# Mutations in a nanobody designed against YoeB

Target sequence: MEVIYRIIFYKEAQKDIEHWQKSGNKQAIKKISDIVEALQRNPYSKSPGDPEKLKYTDGYSRRIDRKNRITYEINDMAKEVIIFSMRGHYDDK

Starting nanobody sequence: EVQLVESGGGLVQAGGSLRLSCVASGIIRSLKFMAWYRQPPGNERDWVATIFLEDTFYADSVKGRFTVSRDNAKNTLYLQMNSLEPEDTATYYCWDFHSTIWGQGTLVTVSS

Structure prediction before any mutation:
């Protein structure tokens, strides 16, 4: 019996998907799809993307590549994962 | 093993419409992460459109004219192409992100 979370892409994350498609970076695109599929099944899983809890929010990130991460929050009551962005490395200093 | 088979290409006059189909078979059970690409004669493949879970995305050159959709019961991805222009002439391919496989392509020729 699979546990499925609904994935919600906020506006910035939607623009980021379009950016990745236009870039032609197929490796990043595949990584994003692997992460999103993992979030659907278990947003607390330990792979892929080296998940981290963020210092300043109740959110998390997972690595797309050396320069880019996916940032998201988990709503366990609603069984939803909200993805805020998929570009850049947030500087939490 | 996953296979992708495109169909629906042909010759159409400028301003016309076509609908392309991509039938997926094998172990692929849903069309969560799929894209359409096209290869104009003598050129590289260009991104056209993407379906990503419940969202769709389009290259600037086709926005407002092309629509991607899927029918999971038929395991089929569609590309509805309206207001076709000669510059849309290409072999059209579907692509699956997960398996990273390509279909064999279907040729679309748009005459002026």
């Amino acid at each position: 019996m699979e546990v499925i979370y609904r994935i919600i892409f906020y506006k910035e994350a939607q623009k980021d998907i379009e950016h990745w498609q236009k870039s032609g970076n197929k490796q990043a695109i595949k990584k994003i799809s692997d992460i999103v599929e993992a979030l659907q099944r278990n947003p607390y899983s330990k792979s892929p993307g080296d998940p981290e809890k963020l210092k300043y929010t109740d959110g998390y990130s997972r690595r797309i590549d050396r320069k880019n991460r996916i940032t998201y929050e988990i709503n366990d009551m609603a069984k939803e994962v909200i993805i805020f962005s998929m570009r850049g490395h947030y500087d939490d200093k | 093993e996953v296979q992708l088979v495109e169909s629906g290409g042909g010759l159409v006059q400028a301003g016309g419409s076509l609908r392309l189909s991509c039938v997926a078979s094998g172990i692929i059970r849903s069309l969560k992460f799929m894209a359409w690409y096209r290869q104009p004669p003598g050129n590289e493949r260009d991104w056209v459109a993407t379906i990503f879970l419940e969202d769709t995305f389009y290259a600037d050159s086709v926005k407002g004219r092309f629509t991607v959709s899927r029918d999971n019961a038929k395991n089929t991805l569609y590309l509805q192409m309206n207001s076709l222009e000669p510059e849309d002439t290409a072999t059209y391919y579907c692509w699956d992100f997960h398996s990273t496989i390509w279909g064999q392509g279907t040729l679309v020729t748009v005459s002026s």

The target is a putative mRNA interferase, YoeB, from Mucilaginibacter. The site is a mostly helical surface running from Gln14 to Gln40, bordered by the strand residues Ile7 and Phe9. It combines nonpolar side chains, such as Ile17, Ile29, Ile32 and Val36, with polar and charged ones, such as Glu18, Gln21, Lys30 and Glu37. The binder is a 112-residue nanobody that approaches it with all three CDR loops and part of the framework. Residues are numbered sequentially along each chain, with no antibody numbering scheme.

Every structure described here, and every gain, loss or tie, comes from computation rather than measurement. Each variant is built on and compared with the reference, the best design up to that point, beginning with the starting nanobody.

## F33S/L53T

With F33S/L53T, the binder is expected to bind more tightly. In the starting design, Phe33 of CDR1 rests against target Ser33, Val36 and Glu37, while Leu53 of CDR2 lies against target Ile7, Val36 and Gln40. Both replacements are smaller and more polar. The new serine only grazes target Ser33, and the threonine makes light contact with target Ile7, Phe9, Val36 and Gln40.

The predicted gain thus comes with less packing at both positions. Removing bulk may let the loops settle more comfortably against the helix, but the contacts do not establish this, and neither mutation can be credited alone. This variant becomes the reference.

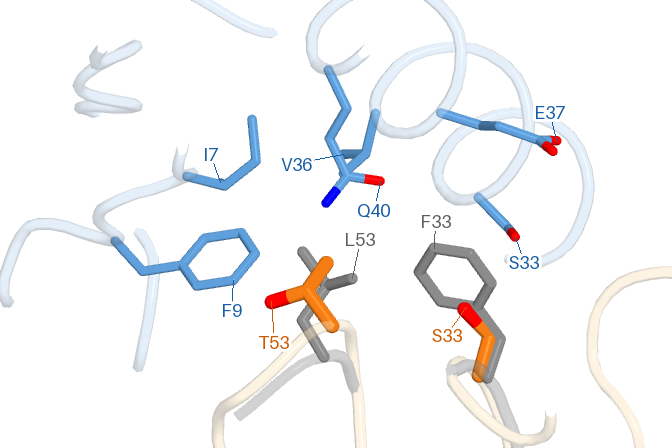
F33S/L53T near target Ile7, Phe9, Ser33, Val36, Glu37 and Gln40, with old side chains in gray, new ones in orange and target residues in blue. In every panel, a dashed line is a polar contact in that particular model; only those that persist from model to model count as bonds in the text.

## F97E

F97E likely disfavors complex formation. Phe97 in CDR3 sits against target Gln21, Ile29 and Ser33. Glutamate keeps the contact with Ile29 and forms a hydrogen bond to Gln21, but no longer packs against Ser33. It also brings a negative charge beside a nonpolar side chain without gaining a salt bridge, and the cost of drawing that charge out of water may outweigh the new bond. The reference is unchanged.

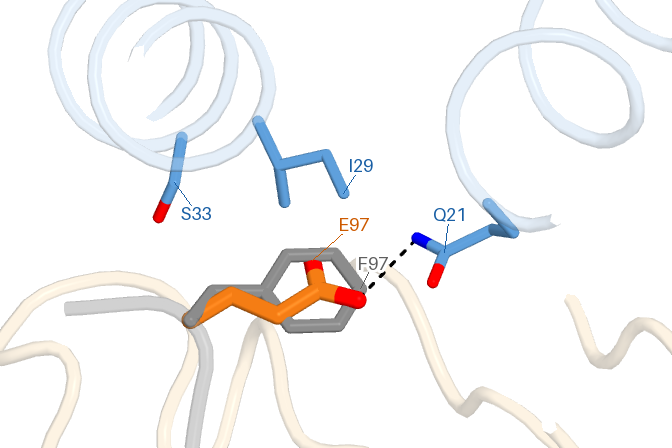
F97E beside target Gln21, Ile29 and Ser33.

## S33V

Consider S33V, which is predicted to worsen binding sharply. The binder's Ser33 makes only slight contact with target Ser33, and with valine in its place the complex no longer has a reliable modelled arrangement. Size alone is an unlikely cause, since the starting design accommodates phenylalanine here. Valine branches at its first side-chain carbon, close to the backbone, which may crowd the loop, and it also lacks serine's hydroxyl. Serine is retained.

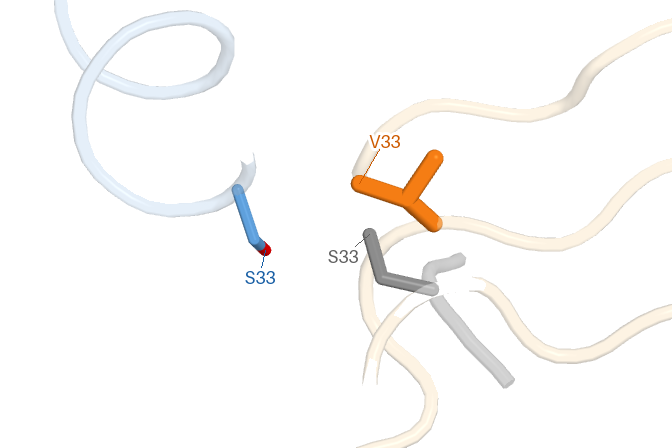
S33V in the binder, opposite the target's own Ser33.

## T50G

Assessed by prediction, T50G underperforms the reference by a wide margin. Thr50 in CDR2 both hydrogen-bonds to target Gln21 and lies closely against it. Glycine has no side chain for either role, and the variant cannot be placed on the target with confidence. The result suggests that a small polar partner for Gln21 matters here, although glycine's added flexibility could also loosen the binder's own structure. Thr50 stays.

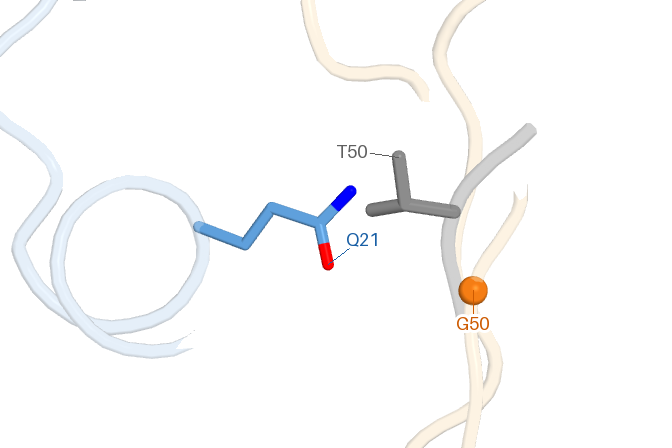
T50G next to target Gln21.

## F52Q

With F52Q, the binder is expected to bind much less tightly. Phe52 in CDR2 occupies the most hydrophobic part of the site, among target Phe9, Ile17, Ile32, Ser33 and Val36. Glutamine swaps its broad ring for a flexible chain ending in an amide, and no convincing binding mode emerges. A largely nonpolar pocket offers an amide little to replace its hydrogen bonds with water, which probably compounds the loss of packing. The mutation is not adopted.

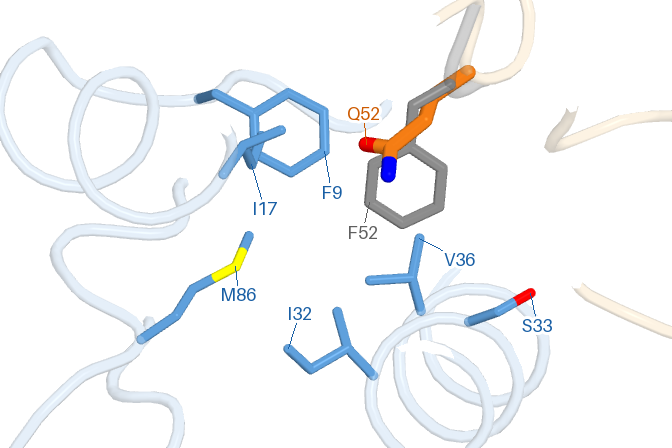
F52Q, overlaid on the reference pose, among target Phe9, Ile17, Ile32, Ser33, Val36 and Met86.

## R29G/F52S

R29G/F52S likely disfavors complex formation to a large degree. In the reference, Arg29 of CDR1 forms a salt bridge with target Glu37, and Phe52 fills the hydrophobic pocket. Glycine cannot make the bridge, serine is too short and polar to fill the pocket, and the variant's position on the target becomes uncertain. The two effects cannot be separated, though the result agrees with F52Q in pointing to a need for nonpolar bulk at position 52. Neither mutation is kept.

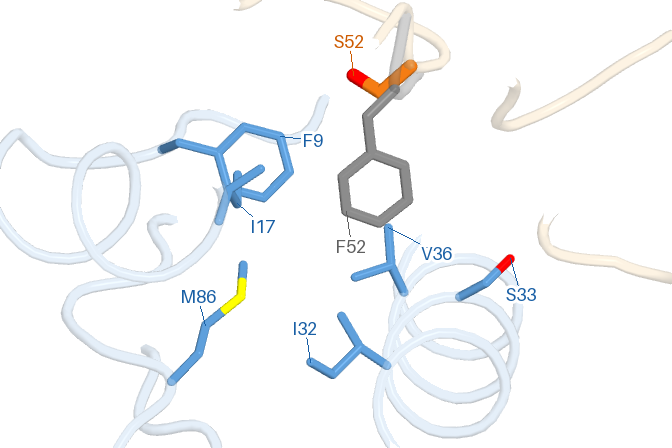
F52S from this variant, overlaid on the reference pose, with target Phe9, Ile17, Ile32, Ser33, Val36 and Met86.

## R29Y/T53D

Consider R29Y/T53D, which tends to worsen predicted binding severely. Tyrosine removes the positive charge that pairs with target Glu37. Aspartate replaces Thr53, which brushes target Ile7, Phe9, Val36 and Gln40, and so would set a negative charge against a mostly nonpolar patch. That mismatch is a plausible cause, but the variant yields no dependable structure of the complex, and either mutation could be responsible. The reference stands.

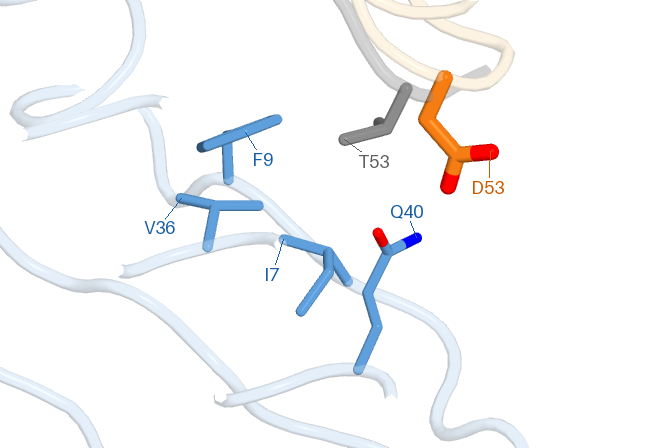
T53D from this variant, overlaid on the reference pose, near target Ile7, Phe9, Val36 and Gln40.

## R29K/A35P

In the computed comparison, R29K/A35P falls far below the reference. Lysine preserves the charge at position 29 and could in principle still pair with target Glu37. Ala35, at the end of CDR1, has only marginal contact with target Gln21. Proline there removes a backbone hydrogen-bond donor and restricts the chain where it normally forms a strand. Disturbance of the fold could explain why no credible complex is obtained, although the proline is not tested alone. Both mutations are discarded.

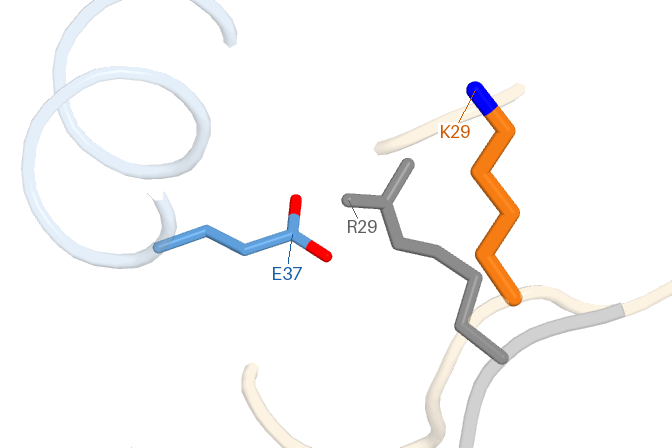
R29K from this variant, overlaid on the reference pose, beside target Glu37.

## R29P

With R29P, the binder is expected to bind about as tightly as the reference. The salt bridge to target Glu37 disappears, and proline makes no persistent contact with the target. Elsewhere, the binder's Phe57 gains contact with target Glu18.

The bridge therefore appears dispensable, perhaps because exposed ion pairs compete with water and add little net stability. This shifts suspicion in the preceding double mutants toward F52S, T53D and A35P, without proving that every residue is acceptable at position 29. With no clear gain, Arg29 remains.

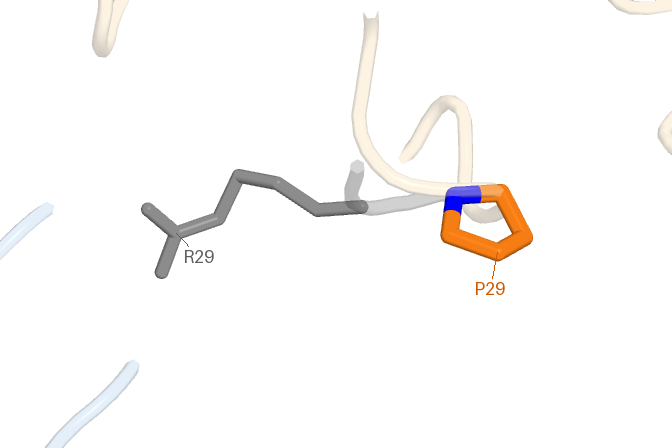
R29P, with the reference binder overlaid on the variant's pose and no target residue near enough to be drawn.

## F57L

F57L likely disfavors complex formation strongly. Phe57 in CDR2 lies against target Gln14 and Ile17 on the helical surface. Leucine is also hydrophobic, yet the variant has no well-defined placement on the target. Hydrophobicity alone seems insufficient, and the reach and flat face of the ring may be what allow it to cover these residues. Phe57 is retained.

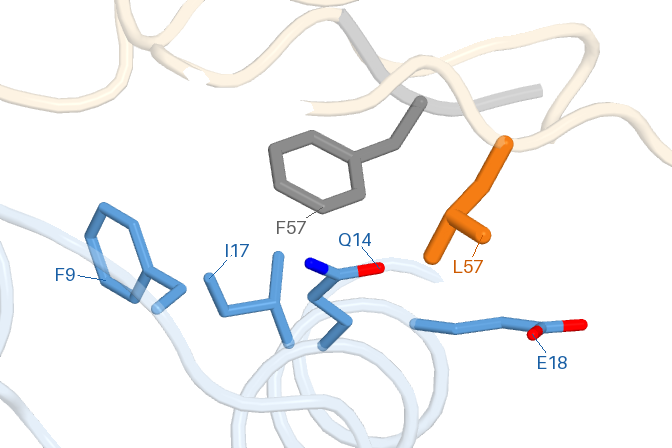
F57L near target Phe9, Gln14, Ile17 and Glu18.

## R29E/S33T

Consider R29E/S33T, for which predicted binding is far worse. Glutamate at position 29 turns the attraction to target Glu37 into a potential repulsion. Threonine at position 33 keeps a hydroxyl but adds a methyl group where the binder's serine just reaches target Ser33. The modelling does not settle on a trustworthy complex. Threonine branches as valine does, so the result fits the crowding proposed for S33V, but the charge reversal could equally be at fault. Neither mutation is carried forward.

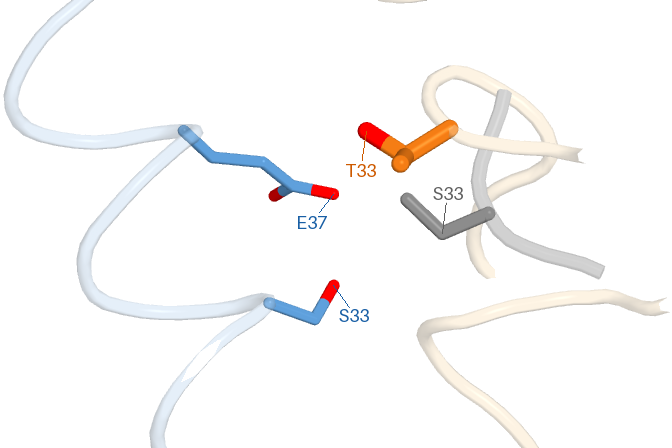
S33T from this variant, with target Ser33 and Glu37.

## F97Q

Assessed against the reference, F97Q is predicted to outperform it. Glutamine trades the ring's packing against target Gln21, Ile29 and Ser33 for a hydrogen bond to Gln21 and continued contact with Ile29.

Glutamate makes these same contacts and fares worse than phenylalanine. The two side chains are nearly identical in shape, so the difference probably lies in the end group: a neutral amide can both donate and accept hydrogen bonds and is cheaper to bury than a carboxylate. This variant becomes the reference, now carrying F33S/L53T/F97Q.

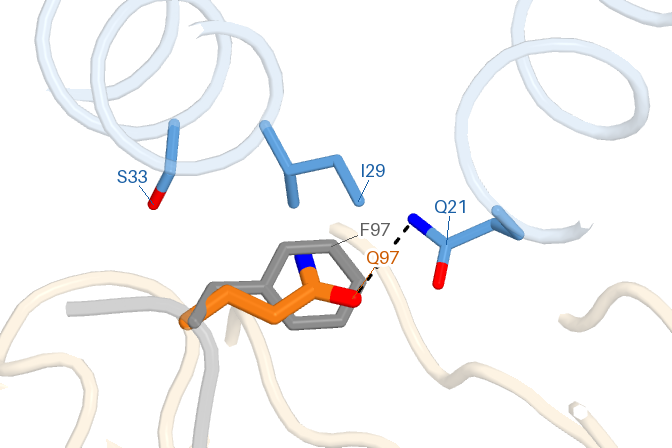
F97Q beside target Gln21, Ile29 and Ser33.

## W95L

With W95L, the binder is expected to bind roughly as tightly. Trp95 in CDR3 leans on target Lys26 and Ile29, whereas the smaller leucine keeps no consistent contact with the target. In the binder's framework, Trp47 gains a hydrogen bond to target Gln21, while Tyr37 loses one to that residue's backbone. The tryptophan's packing may contribute little, or the rearrangement may compensate for its loss. The reference keeps Trp95.

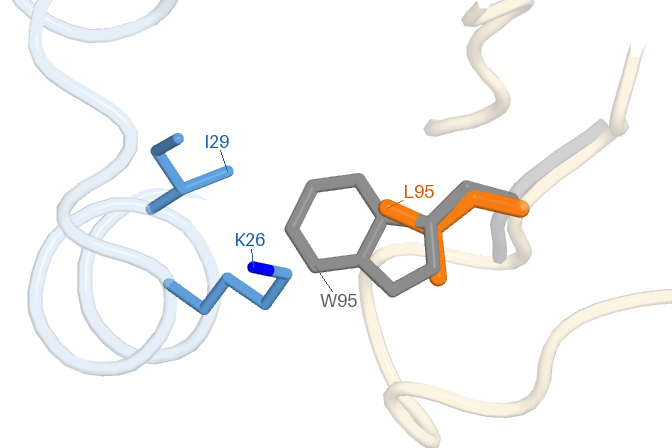
W95L near target Lys26 and Ile29.

## E54D

E54D likely leaves complex formation essentially unaffected. Neither glutamate nor aspartate at this CDR2 position maintains contact with the target. The mutation shortens the side chain while preserving its charge, so it plausibly changes little that the target encounters. Glu54 stays in place.

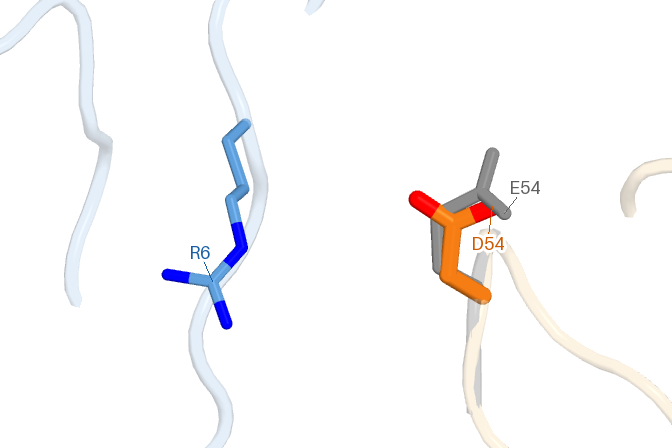
E54D, shown with target Arg6.

## K32D

Consider K32D, which is predicted to improve binding. Lys32 in CDR1 hydrogen-bonds to target Gln40 in the starting design but only skims it in the current reference, and aspartate touches it just as lightly. These contacts do not explain the gain. The charge reversal could alter longer-range electrostatics or the loop's preferred shape, but both ideas are conjecture. K32D is added to the reference.

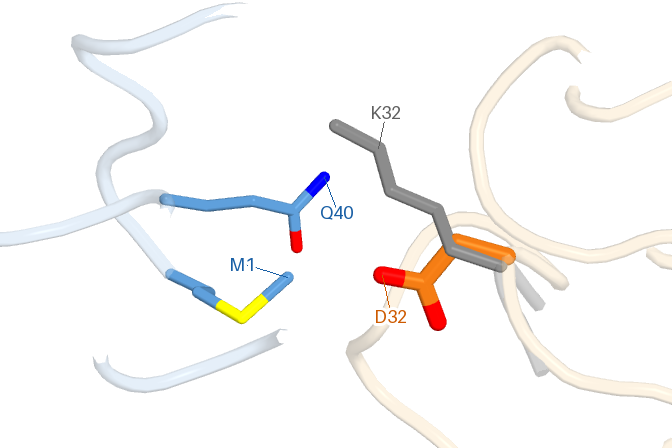
K32D near target Met1 and Gln40.

## F57I

In the computed assessment, F57I performs far worse than the reference. Isoleucine replaces the ring that covers target Gln14 and Ile17, and the binder no longer docks in a reliable orientation. Leucine and isoleucine branch differently yet give similar outcomes, which strengthens the inference that this position needs the size or planarity of an aromatic ring. Phe57 is kept.

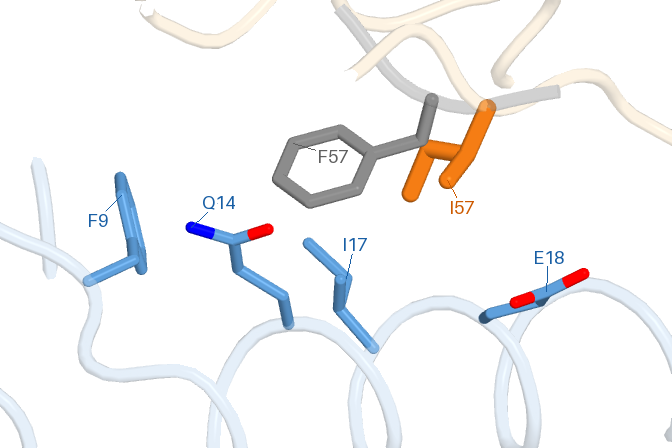
F57I near target Phe9, Gln14, Ile17 and Glu18.

## The resulting design

The best design overall carries K32D/F33S/L53T/F97Q. Its predicted binding is far better than that of the starting nanobody, and its interface is modelled with confidence.

Final nanobody sequence: EVQLVESGGGLVQAGGSLRLSCVASGIIRSLDSMAWYRQPPGNERDWVATIFTEDTFYADSVKGRFTVSRDNAKNTLYLQMNSLEPEDTATYYCWDQHSTIWGQGTLVTVSS

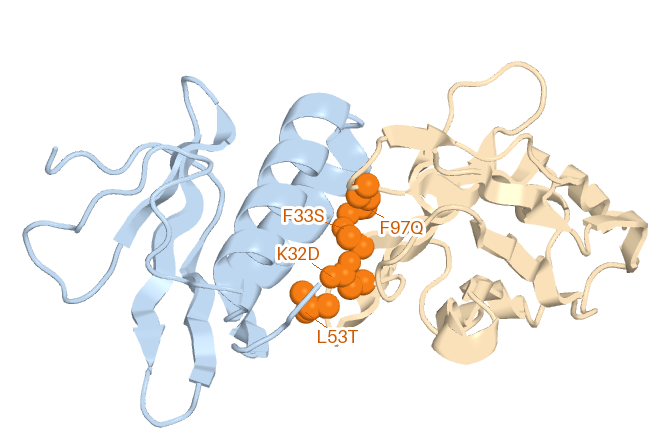
The whole final complex, with the target in pale blue, the binder in pale orange and side chains that differ from the start as orange spheres.

## What the target asks of a binder

The predictions favor aromatic rings at two CDR2 positions: Phe52 in the pocket lined by target Phe9, Ile17, Ile32 and Val36, and Phe57 over target Gln14 and Ile17. They also favor neutral hydrogen-bonding partners around target Gln21. In the final model these are the binder's Thr50, Gln97 and framework Tyr37, with Gln97 also bonding to target Ser33.

Small polar residues at binder positions 33 and 53 are favored as a pair. The serine ends up hydrogen-bonded to target Ser33, and the threonine rests against target Ile7. Aspartate is preferred to lysine at position 32, for reasons that remain unclear. The binder's Lys63 pairs with target Glu18, and its His98 hydrogen-bonds to target Lys30 and Asp34, but neither position is tested. The Arg29 salt bridge, the Trp95 ring and the length of Glu54 each appear to matter little.

The predictions argue against a polar residue at position 52, leucine or isoleucine at 57, glycine at 50, valine at 33 and a negative charge at 97. Threonine at 33, aspartate at 53 and proline at 35 also warrant caution, although each is seen only alongside a second mutation.